Editing an antibody Fv against a winged helix-turn-helix protein

The target is a winged helix-turn-helix domain-containing protein from Prevotellaceae.

Target sequence: MKEERITQKIVVLQHLKRFGSIEPLTALREYGIYRLGARIADLRSEGYHIITETKASVSRITGRSVHFANYKLVGNGSV

Starting Fv, numbered sequentially along each chain: VH: QVQLVQSGAEVKKPGASVKVSCKASGYGFDKYFYHWVRQAPGQGLEWMGYIFPRLLFIKYNEKFRGKATMTSDTSASTAYMELSSLRSDDTAVYYCARSDITSLSPPYWGQGTTVTVSS VL: DIVMTQSPSTLSASVGDRVTITCKASQDISNWLAWYQQKPGKAPKLLISDASSLASGVPSRFSGSGSGTEFTLTISSLQPDDFATYFCQQLNSYPLTFGQGTKLEIK

Folding the sequences together gives this model.
Amino acid sequence: MKEERITQKIVVLQHLKRFGSIEPLTALREYGIYRLGARIADLRSEGYHIITETKASVSRITGRSVHFANYKLVGNGSV
Amino acid sequence: QVQLVQSGAEVKKPGASVKVSCKASGYGFDKYFYHWVRQAPGQGLEWMGYIFPRLLFIKYNEKFRGKATMTSDTSASTAYMELSSLRSDDTAVYYCARSDITSLSPPYWGQGTTVTVSS
Amino acid sequence: DIVMTQSPSTLSASVGDRVTITCKASQDISNWLAWYQQKPGKAPKLLISDASSLASGVPSRFSGSGSGTEFTLTISSLQPDDFATYFCQQLNSYPLTFGQGTKLEIK
């Protein structure tokens, strides 16, 4: 596993502990984490209880629904 | 171009405290890891911990918990480390160093701050 | 704590020599190892991250290899500027421990 993935995993976990949830745009904008789903999978494999909510938003340009994941840490991250 | 500029050398008596500063140039101060590393005279490097200011996340080497206190001030783009209850064996050069999301191995280092504790 | 043991502690060599420094971890650290160079009175300089990734601006005569518990730093043709102390650091587990250092001296 590349060290970058471990550093990103640390940041995602601490964000989840502090704010409760994280979306792909937040991970990219705030931390430069491009593959949030992969980091969430890494955390799940370590026993963290993280659920996925599918959220929808409406594009201001096309008027079409756009779907994205919102990852939520359950039980304040106790393992 | 990142520069980490540390505060000047300090001479202290046993029992005193010292606060070392590390001012970072450039944008985005709070989105990086600021490590502290010490080096006693003629000795190797010893990792003391880091702070990640954006999340207010601090990880100490447990050897230094209670001795060192790491803080930051985003408005001043400055990381700090305070050493309390100084002893002669706290005499060392203290480095700050910065890493980013790609690795915890820091490519950017301050010039070091010499702290001398003499009885 | 993960103990990082470097060998040799001191190495004497001549300009032009091929030099190898080793670092052994007390447990598996995958490839999460960095190498640093330090000259007297100066801050450490990152040479290699991820066991083998050369840092920006580091000459190509430096290379790193290894995984698991054994790692090497190689200088293919020693230059006068390379006489320094070298440290490894593991990034696998807290605390992020350094090796004790290898002093590379002119023969």

All structures and outcomes described here are computed predictions, not measurements.

Variant 1. The edit is H:Phe57→Leu (H: and L: mark the antibody's heavy and light chains; target residues have no prefix). In the starting design, our first baseline, this CDR-H2 ring rests against Gln14. The edit is predicted to destabilize the complex greatly and is dropped. The variant has no reliable pose, so the contacts cannot show why leucine fares badly in this setting.

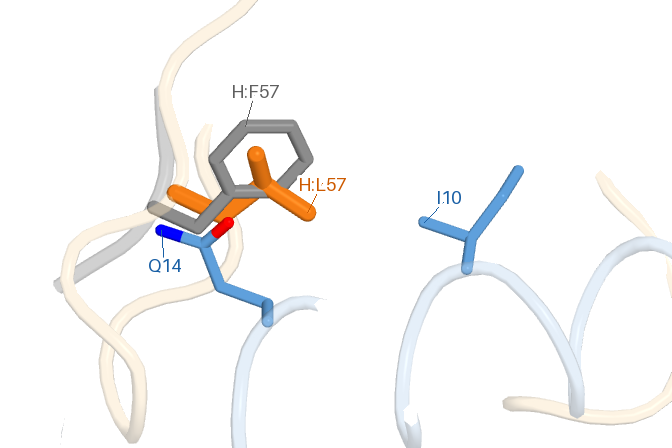
H:Phe57→Leu beside Ile10 and Gln14, with the old side chain gray, the new one orange and target residues blue. In every panel, a dashed line is a polar contact in that particular model; only those that persist from model to model count as bonds in the text.

Variant 2. Next comes H:Phe57→Tyr + H:Ile101→Tyr + L:Ser30→Thr. H:Phe57 touches Gln14, H:Ile101 in CDR-H3 nestles among Thr7, Gln8, Val11 and Ile33, and L:Ser30 in CDR-L1 makes no consistent contact. The combination is expected to hurt badly, so the baseline stands. The new contacts are uncertain. Tyrosine may be too bulky for the isoleucine's niche, but that edit is not tested alone.

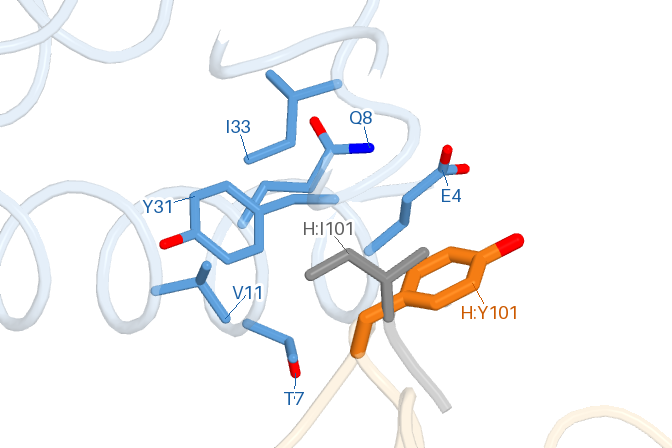
H:Ile101→Tyr among target residues including Thr7, Gln8, Val11 and Ile33.

Variant 3. In H:Phe52→Leu + H:Ser103→Asn + L:Asn92→Arg, the original CDR-H2 phenylalanine lies against Val11 and Tyr31, the CDR-H3 serine hydrogen-bonds to Glu3, and the CDR-L3 asparagine has no steady partner. A large destabilization is predicted, and none is kept. No dependable pose emerges. Reduced hydrophobic coverage and a disturbed hydrogen bond are both plausible causes.

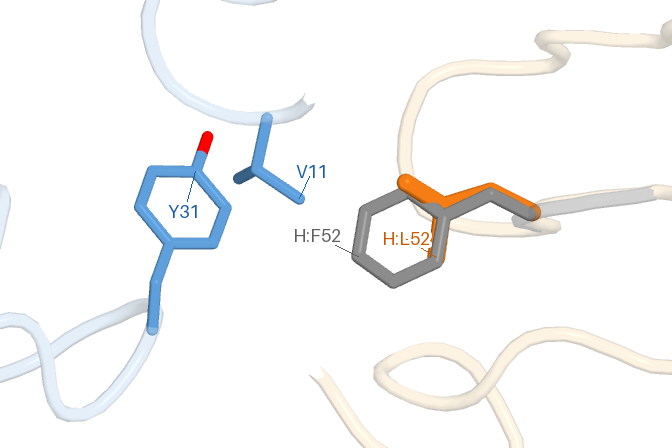
H:Phe52→Leu overlaid on the baseline pose, with Val11 and Tyr31.

Variant 4. The edits are H:Leu56→Gln + H:Ile101→Asp + L:Ser30→Met. H:Leu56 in CDR-H2 leans on Arg18, H:Ile101 covers the patch around Val11, and L:Ser30 lacks a regular contact. Together they are expected to hurt severely and are discarded. The binding geometry is unresolved, though burying a carboxylate beside Val11 and Ile33 would probably be costly, since it must shed water.

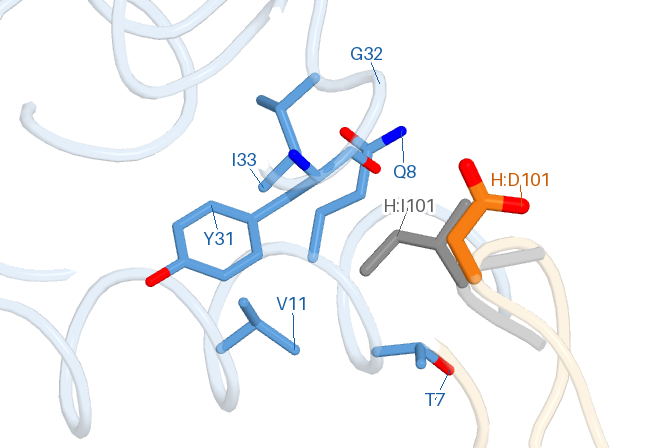
H:Ile101→Asp placed on the baseline pose, near Thr7, Gln8, Val11 and Ile33.

Variant 5. This variant combines H:Ile101→Tyr + H:Ser103→His + L:Trp32→Phe. The original heavy-chain residues meet the Val11 patch and Glu3, respectively. L:Trp32 in CDR-L1 touches Met1, Glu3 and Ile6 and hydrogen-bonds to the Met1 backbone. The set is predicted to destabilize the complex sharply, leaving the baseline unchanged. With no trustworthy pose, crowding by the larger CDR-H3 side chains is only a guess.

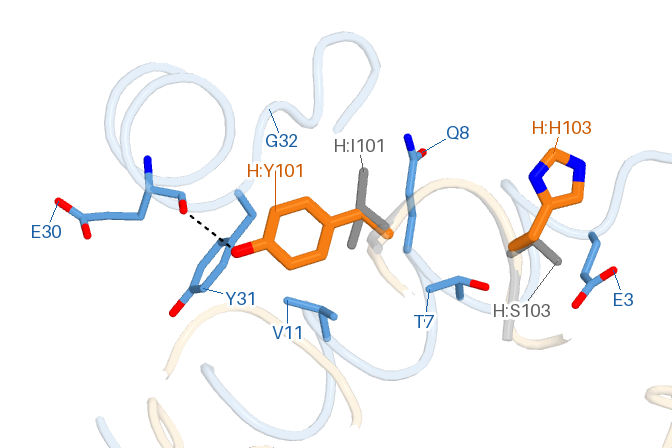
H:Ile101→Tyr + H:Ser103→His, with target residues including Glu3, Thr7, Val11 and Tyr31.

Variant 6. On its own, L:Trp32→Asp removes the indole that contacts Met1, Glu3 and Ile6. It is expected neither to help nor to hurt appreciably, and the baseline keeps tryptophan. The aspartate loses those contacts and sits near the like charge of Glu3. H:Ser103 and L:Asp50 now press against Glu3, while H:Leu104 loses its backbone hydrogen bond to it. The gains may offset the losses, and the large ring appears dispensable.

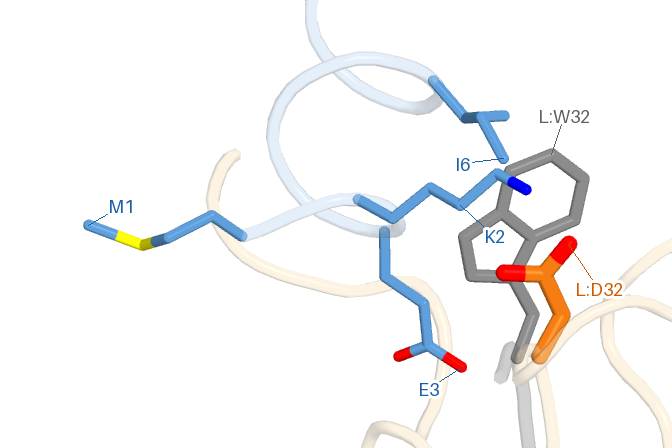
L:Trp32→Asp beside Met1, Lys2, Glu3 and Ile6.

Variant 7. Consider H:Leu55→Thr + H:Leu56→Trp + H:Ile101→Arg. H:Leu55 in CDR-H2 fits among Val11, Gln14, His15, Phe19 and Tyr31, H:Leu56 meets Arg18, and H:Ile101 also reaches Val11. These edits are expected to hurt greatly and are not retained. The antibody cannot be placed with confidence. A shorter, polar threonine and a long, charged arginine may both be poor matches for this largely nonpolar patch.

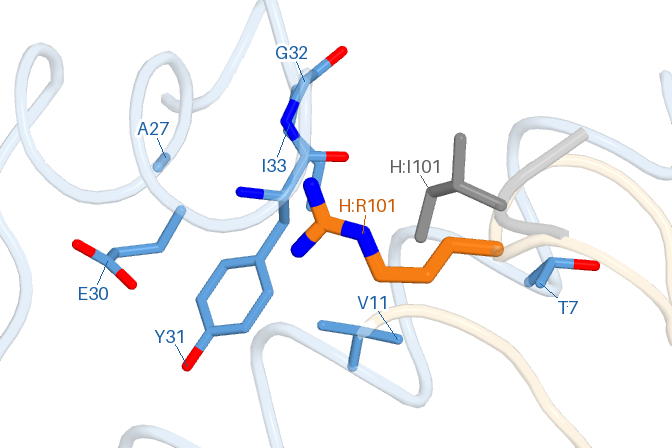
H:Ile101→Arg superimposed on the baseline pose, near Val11, Glu30, Tyr31 and Ile33.

Variant 8. With H:Phe57→Trp + H:Ile101→Pro + H:Leu104→Ile, the contacts at stake are those with Gln14, the Val11 patch and Glu3, which hydrogen-bonds to the H:Leu104 backbone. The prediction is strong destabilization, so the baseline holds. No clear pose results. Proline and a β-branched isoleucine both restrict the backbone and could reshape CDR-H3, although the bulky tryptophan may also contribute.

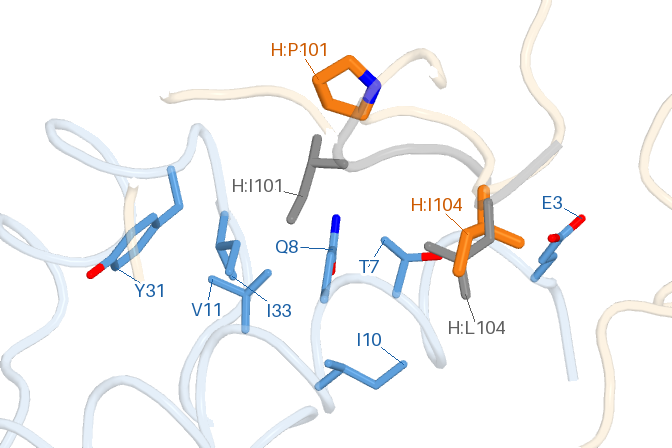
H:Ile101→Pro + H:Leu104→Ile overlaid on the baseline pose, with Glu3, Thr7, Ile10 and Val11.

Variant 9. The single edit L:Ser30→Asp puts a charge where the serine has no lasting target contact. It is expected to hurt and is set aside. The variant's pose is uncertain, and the contacts offer no explanation.

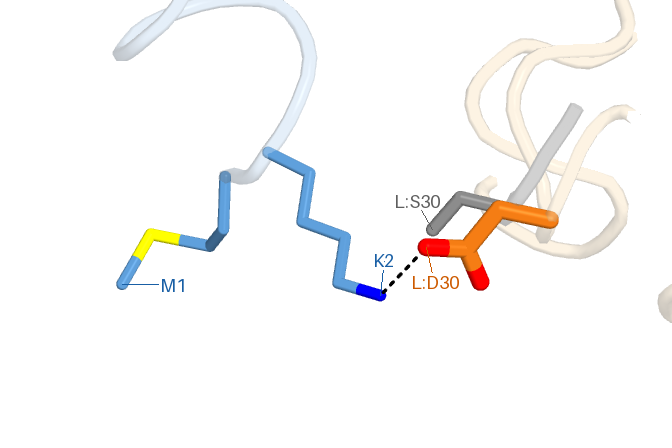
L:Ser30→Asp with Met1 and Lys2.

Variant 10. In H:Phe52→Glu + H:Phe57→Gln + L:Ser30→Leu, polar side chains replace the ring on Val11 and Tyr31 and the ring on Gln14, while the serine has no steady contact to lose. This is predicted to destabilize the complex severely, and the baseline remains. New contacts cannot be assigned, but a glutamate facing hydrophobic Val11 is a plausible liability.

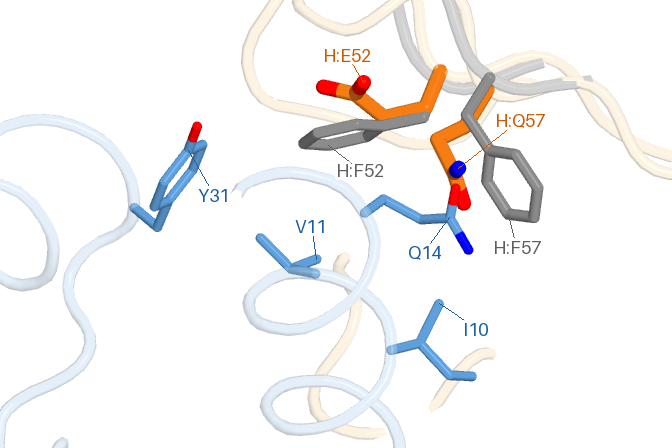
H:Phe52→Glu + H:Phe57→Gln placed on the baseline pose, with Ile10, Val11, Gln14 and Tyr31.

Variant 11. The edits are H:Phe57→Leu + H:Thr102→Asn + L:Ser30→Asp. H:Phe57 touches Gln14, H:Thr102 in CDR-H3 rests on Glu4 with a hydrogen bond between their backbones, and L:Ser30 has no regular partner. The combination is predicted to stabilize the complex and becomes the baseline. H:Asn102 keeps the Glu4 contacts and adds a hydrogen bond to Gln8, H:Leu57 still meets Gln14, and L:Asp30 stays unengaged. New backbone hydrogen bonds link H:Leu55 to Gln14 and Arg18, and H:Ser105 to Glu3. Meanwhile H:Ile101 loses its packing on Thr7, as do L:Trp32 and L:Leu91 on Glu3. The longer reach of the asparagine amide may be useful, since the other edits were each expected to hurt alone, but only the combination is shown to be favored.

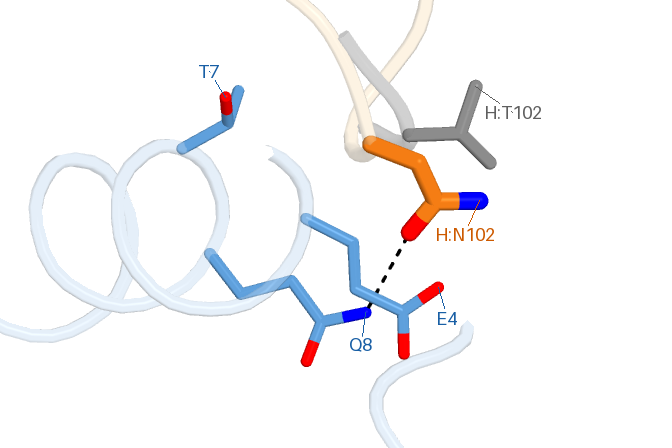
H:Thr102→Asn beside Glu4, Thr7 and Gln8.

Variant 12. Next is H:Leu55→Gly + H:Leu56→Phe + H:Asn102→Tyr. H:Leu55 lies against Val11, Gln14, His15 and Tyr31, H:Leu56 touches Arg18, and H:Asn102 engages Glu4 and Gln8. Expected to hurt badly, the set is dropped. There is no reliable pose, but glycine has no side chain to fill the leucine's space, and tyrosine is unlikely to reproduce the asparagine's bond to Gln8.

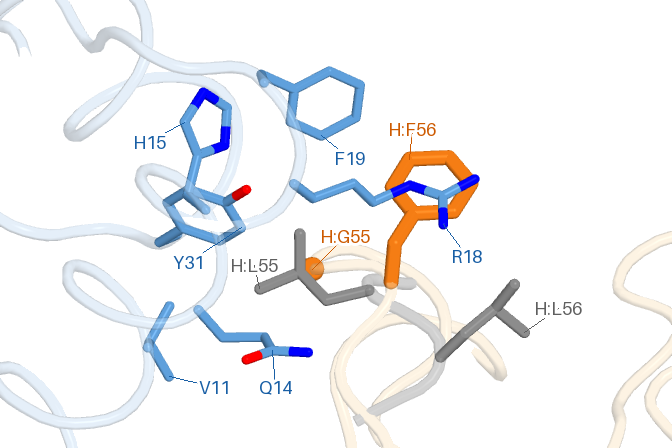
H:Leu55→Gly + H:Leu56→Phe among Val11, Gln14, His15, Arg18, Phe19 and Tyr31.

Variant 13. In H:Leu56→Ile + H:Asn102→Ser + L:Asp30→Asn, the outgoing leucine contacts Arg18, the asparagine contacts Glu4 and Gln8, and the aspartate has no steady partner. Although chemically modest, the edits are predicted to destabilize the complex greatly, and none carries forward. Their contacts remain unresolved. Serine may be too short to reach Gln8, though the other edits could matter as much.

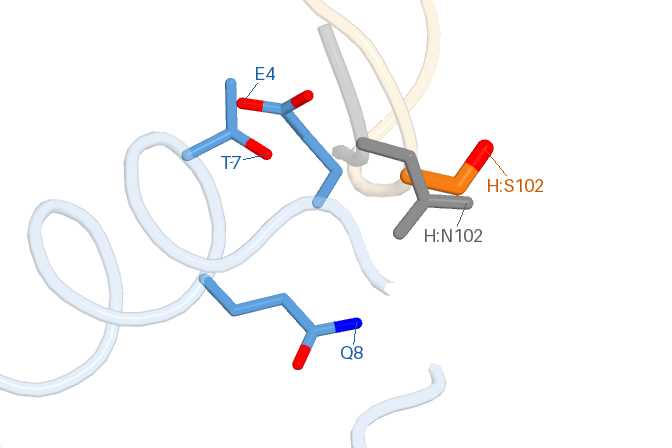
H:Asn102→Ser with Glu4, Thr7 and Gln8.

Variant 14. This variant makes H:Leu55→Asn + H:Ser103→Thr + L:Asn31→Tyr. H:Leu55 occupies its site by Val11 and Tyr31, H:Ser103 hydrogen-bonds to Glu3 and, through its backbone, to Thr7, and L:Asn31 in CDR-L1 only grazes Met1. The changes are expected to hurt severely, so the baseline stays. No convincing pose appears. As in variants 7 and 12, losing the hydrophobic H:Leu55 is a possible cause, though other edits always accompany it.

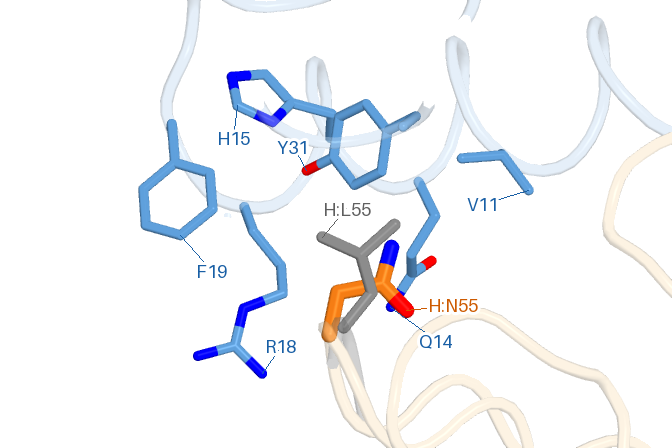
H:Leu55→Asn overlaid on the baseline pose, near Val11, Gln14, His15 and Tyr31.

Variant 15. Alone, L:Asn31→Ser shortens the side chain that brushes Met1. The edit is expected to help and joins the baseline. The serine makes only glancing contact with Lys2. L:Trp32 regains its packing on Glu3, while hydrogen bonds from the H:Leu55 backbone to Arg18 and from L:Asp50 to the Glu3 backbone disappear. A smaller residue may let CDR-L1 settle against the start of the target chain, but the contacts do not clearly explain the gain.

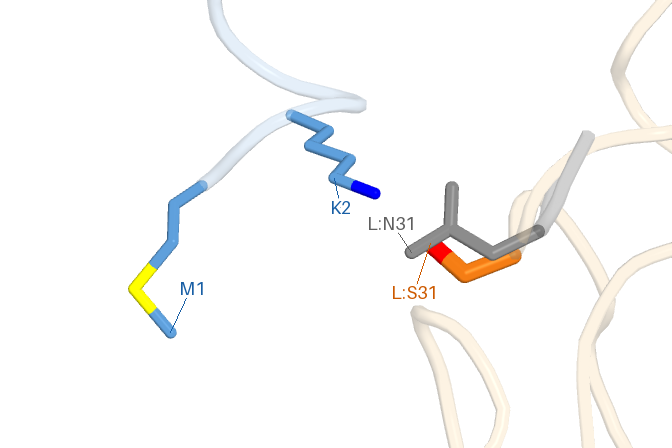
L:Asn31→Ser beside Met1 and Lys2.

Variant 16. The edit L:Ile29→Val trims a CDR-L1 residue that has no consistent target contact. Predicted stability is essentially unchanged, and isoleucine stays. Valine does not engage the target either, and probably supports the loop in much the same way.

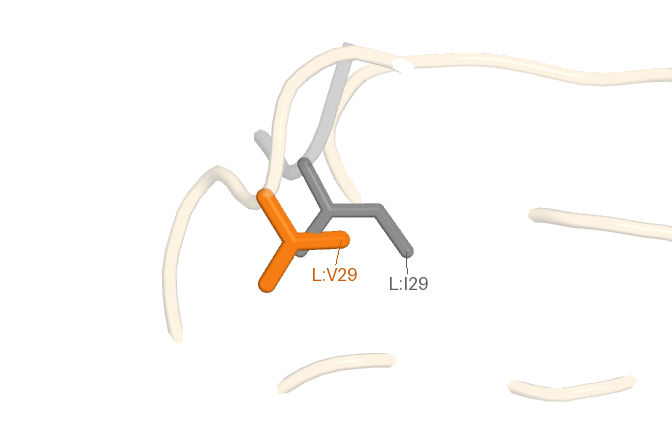
L:Ile29→Val, with no target residue near enough to draw.

Variant 17. The edits are H:Ser99→Gly + L:Trp32→Asp + L:Leu91→Ile. H:Ser99 in CDR-H3 has no steady contact, L:Trp32 rests on Lys2, Glu3 and Ile6, and L:Leu91 in CDR-L3 just skims Glu3. Together they are predicted to stabilize the complex, and all are kept. L:Asp32 touches Ile6, L:Ile91 sits against Glu3, and H:Gly99 remains unengaged. Elsewhere, H:Phe33 gains contact with Ile10 and H:Arg54 with Tyr31, while H:Leu104 trades packing on Thr7 for a backbone hydrogen bond to it. Because L:Trp32→Asp was neutral on the starting design, the gain may come from the other edits or from the loops resettling together.

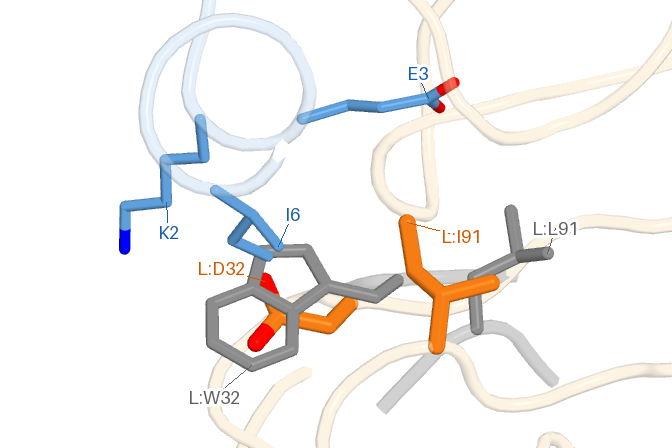
L:Trp32→Asp + L:Leu91→Ile with Lys2, Glu3 and Ile6.

Variant 17 is the best design overall. It carries H:Phe57→Leu + H:Ser99→Gly + H:Thr102→Asn + L:Ser30→Asp + L:Asn31→Ser + L:Trp32→Asp + L:Leu91→Ile. Its interface is modelled with confidence, and the complex is predicted to be far more stable than the starting one.

Final sequence: VH: QVQLVQSGAEVKKPGASVKVSCKASGYGFDKYFYHWVRQAPGQGLEWMGYIFPRLLLIKYNEKFRGKATMTSDTSASTAYMELSSLRSDDTAVYYCARGDINSLSPPYWGQGTTVTVSS VL: DIVMTQSPSTLSASVGDRVTITCKASQDIDSDLAWYQQKPGKAPKLLISDASSLASGVPSRFSGSGSGTEFTLTISSLQPDDFATYFCQQINSYPLTFGQGTKLEIK

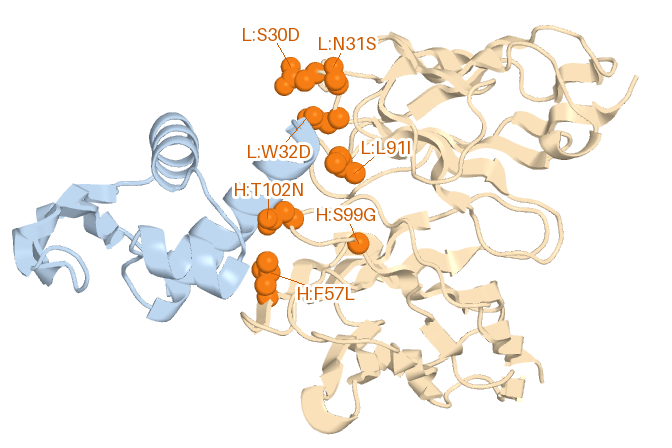
The whole final complex, with the target pale blue, the binder pale orange and side chains that differ from the start as orange spheres.

The predictions favor a binder that covers the target's Val11 region with hydrophobic side chains. Aromatic H:Phe33 and H:Phe52 meet Val11, H:Leu55 spans Val11, Gln14, His15 and Tyr31, and H:Leu56 and H:Leu57 rest on Arg18 and Gln14. Alongside them, positively charged H:Arg54 forms a salt bridge with Glu30.

Around Glu3, Glu4 and Gln8, they favor compact polar residues and backbone hydrogen bonds. H:Ser103, H:Ser105 and the H:Leu104 backbone hold Glu3, with L:Ile91 packed beside it. In the final model, H:Asn102 lies against Glu4 and Gln8 and hydrogen-bonds to the Gly32 backbone. In CDR-L1, the small L:Ser31 is preferred to asparagine, and L:Asp32 shows that no ring is needed next to it.

The predictions argue against making H:Phe52 or H:Leu55 smaller or polar, and against replacing H:Ile101 with an aromatic, charged or proline residue, even though it has no steady contact in the final model. These cautions are tentative, because they rest on combined edits with uncertain poses. Context matters too: H:Phe57→Leu and L:Ser30→Asp are each expected to hurt alone, yet are favored together with H:Thr102→Asn.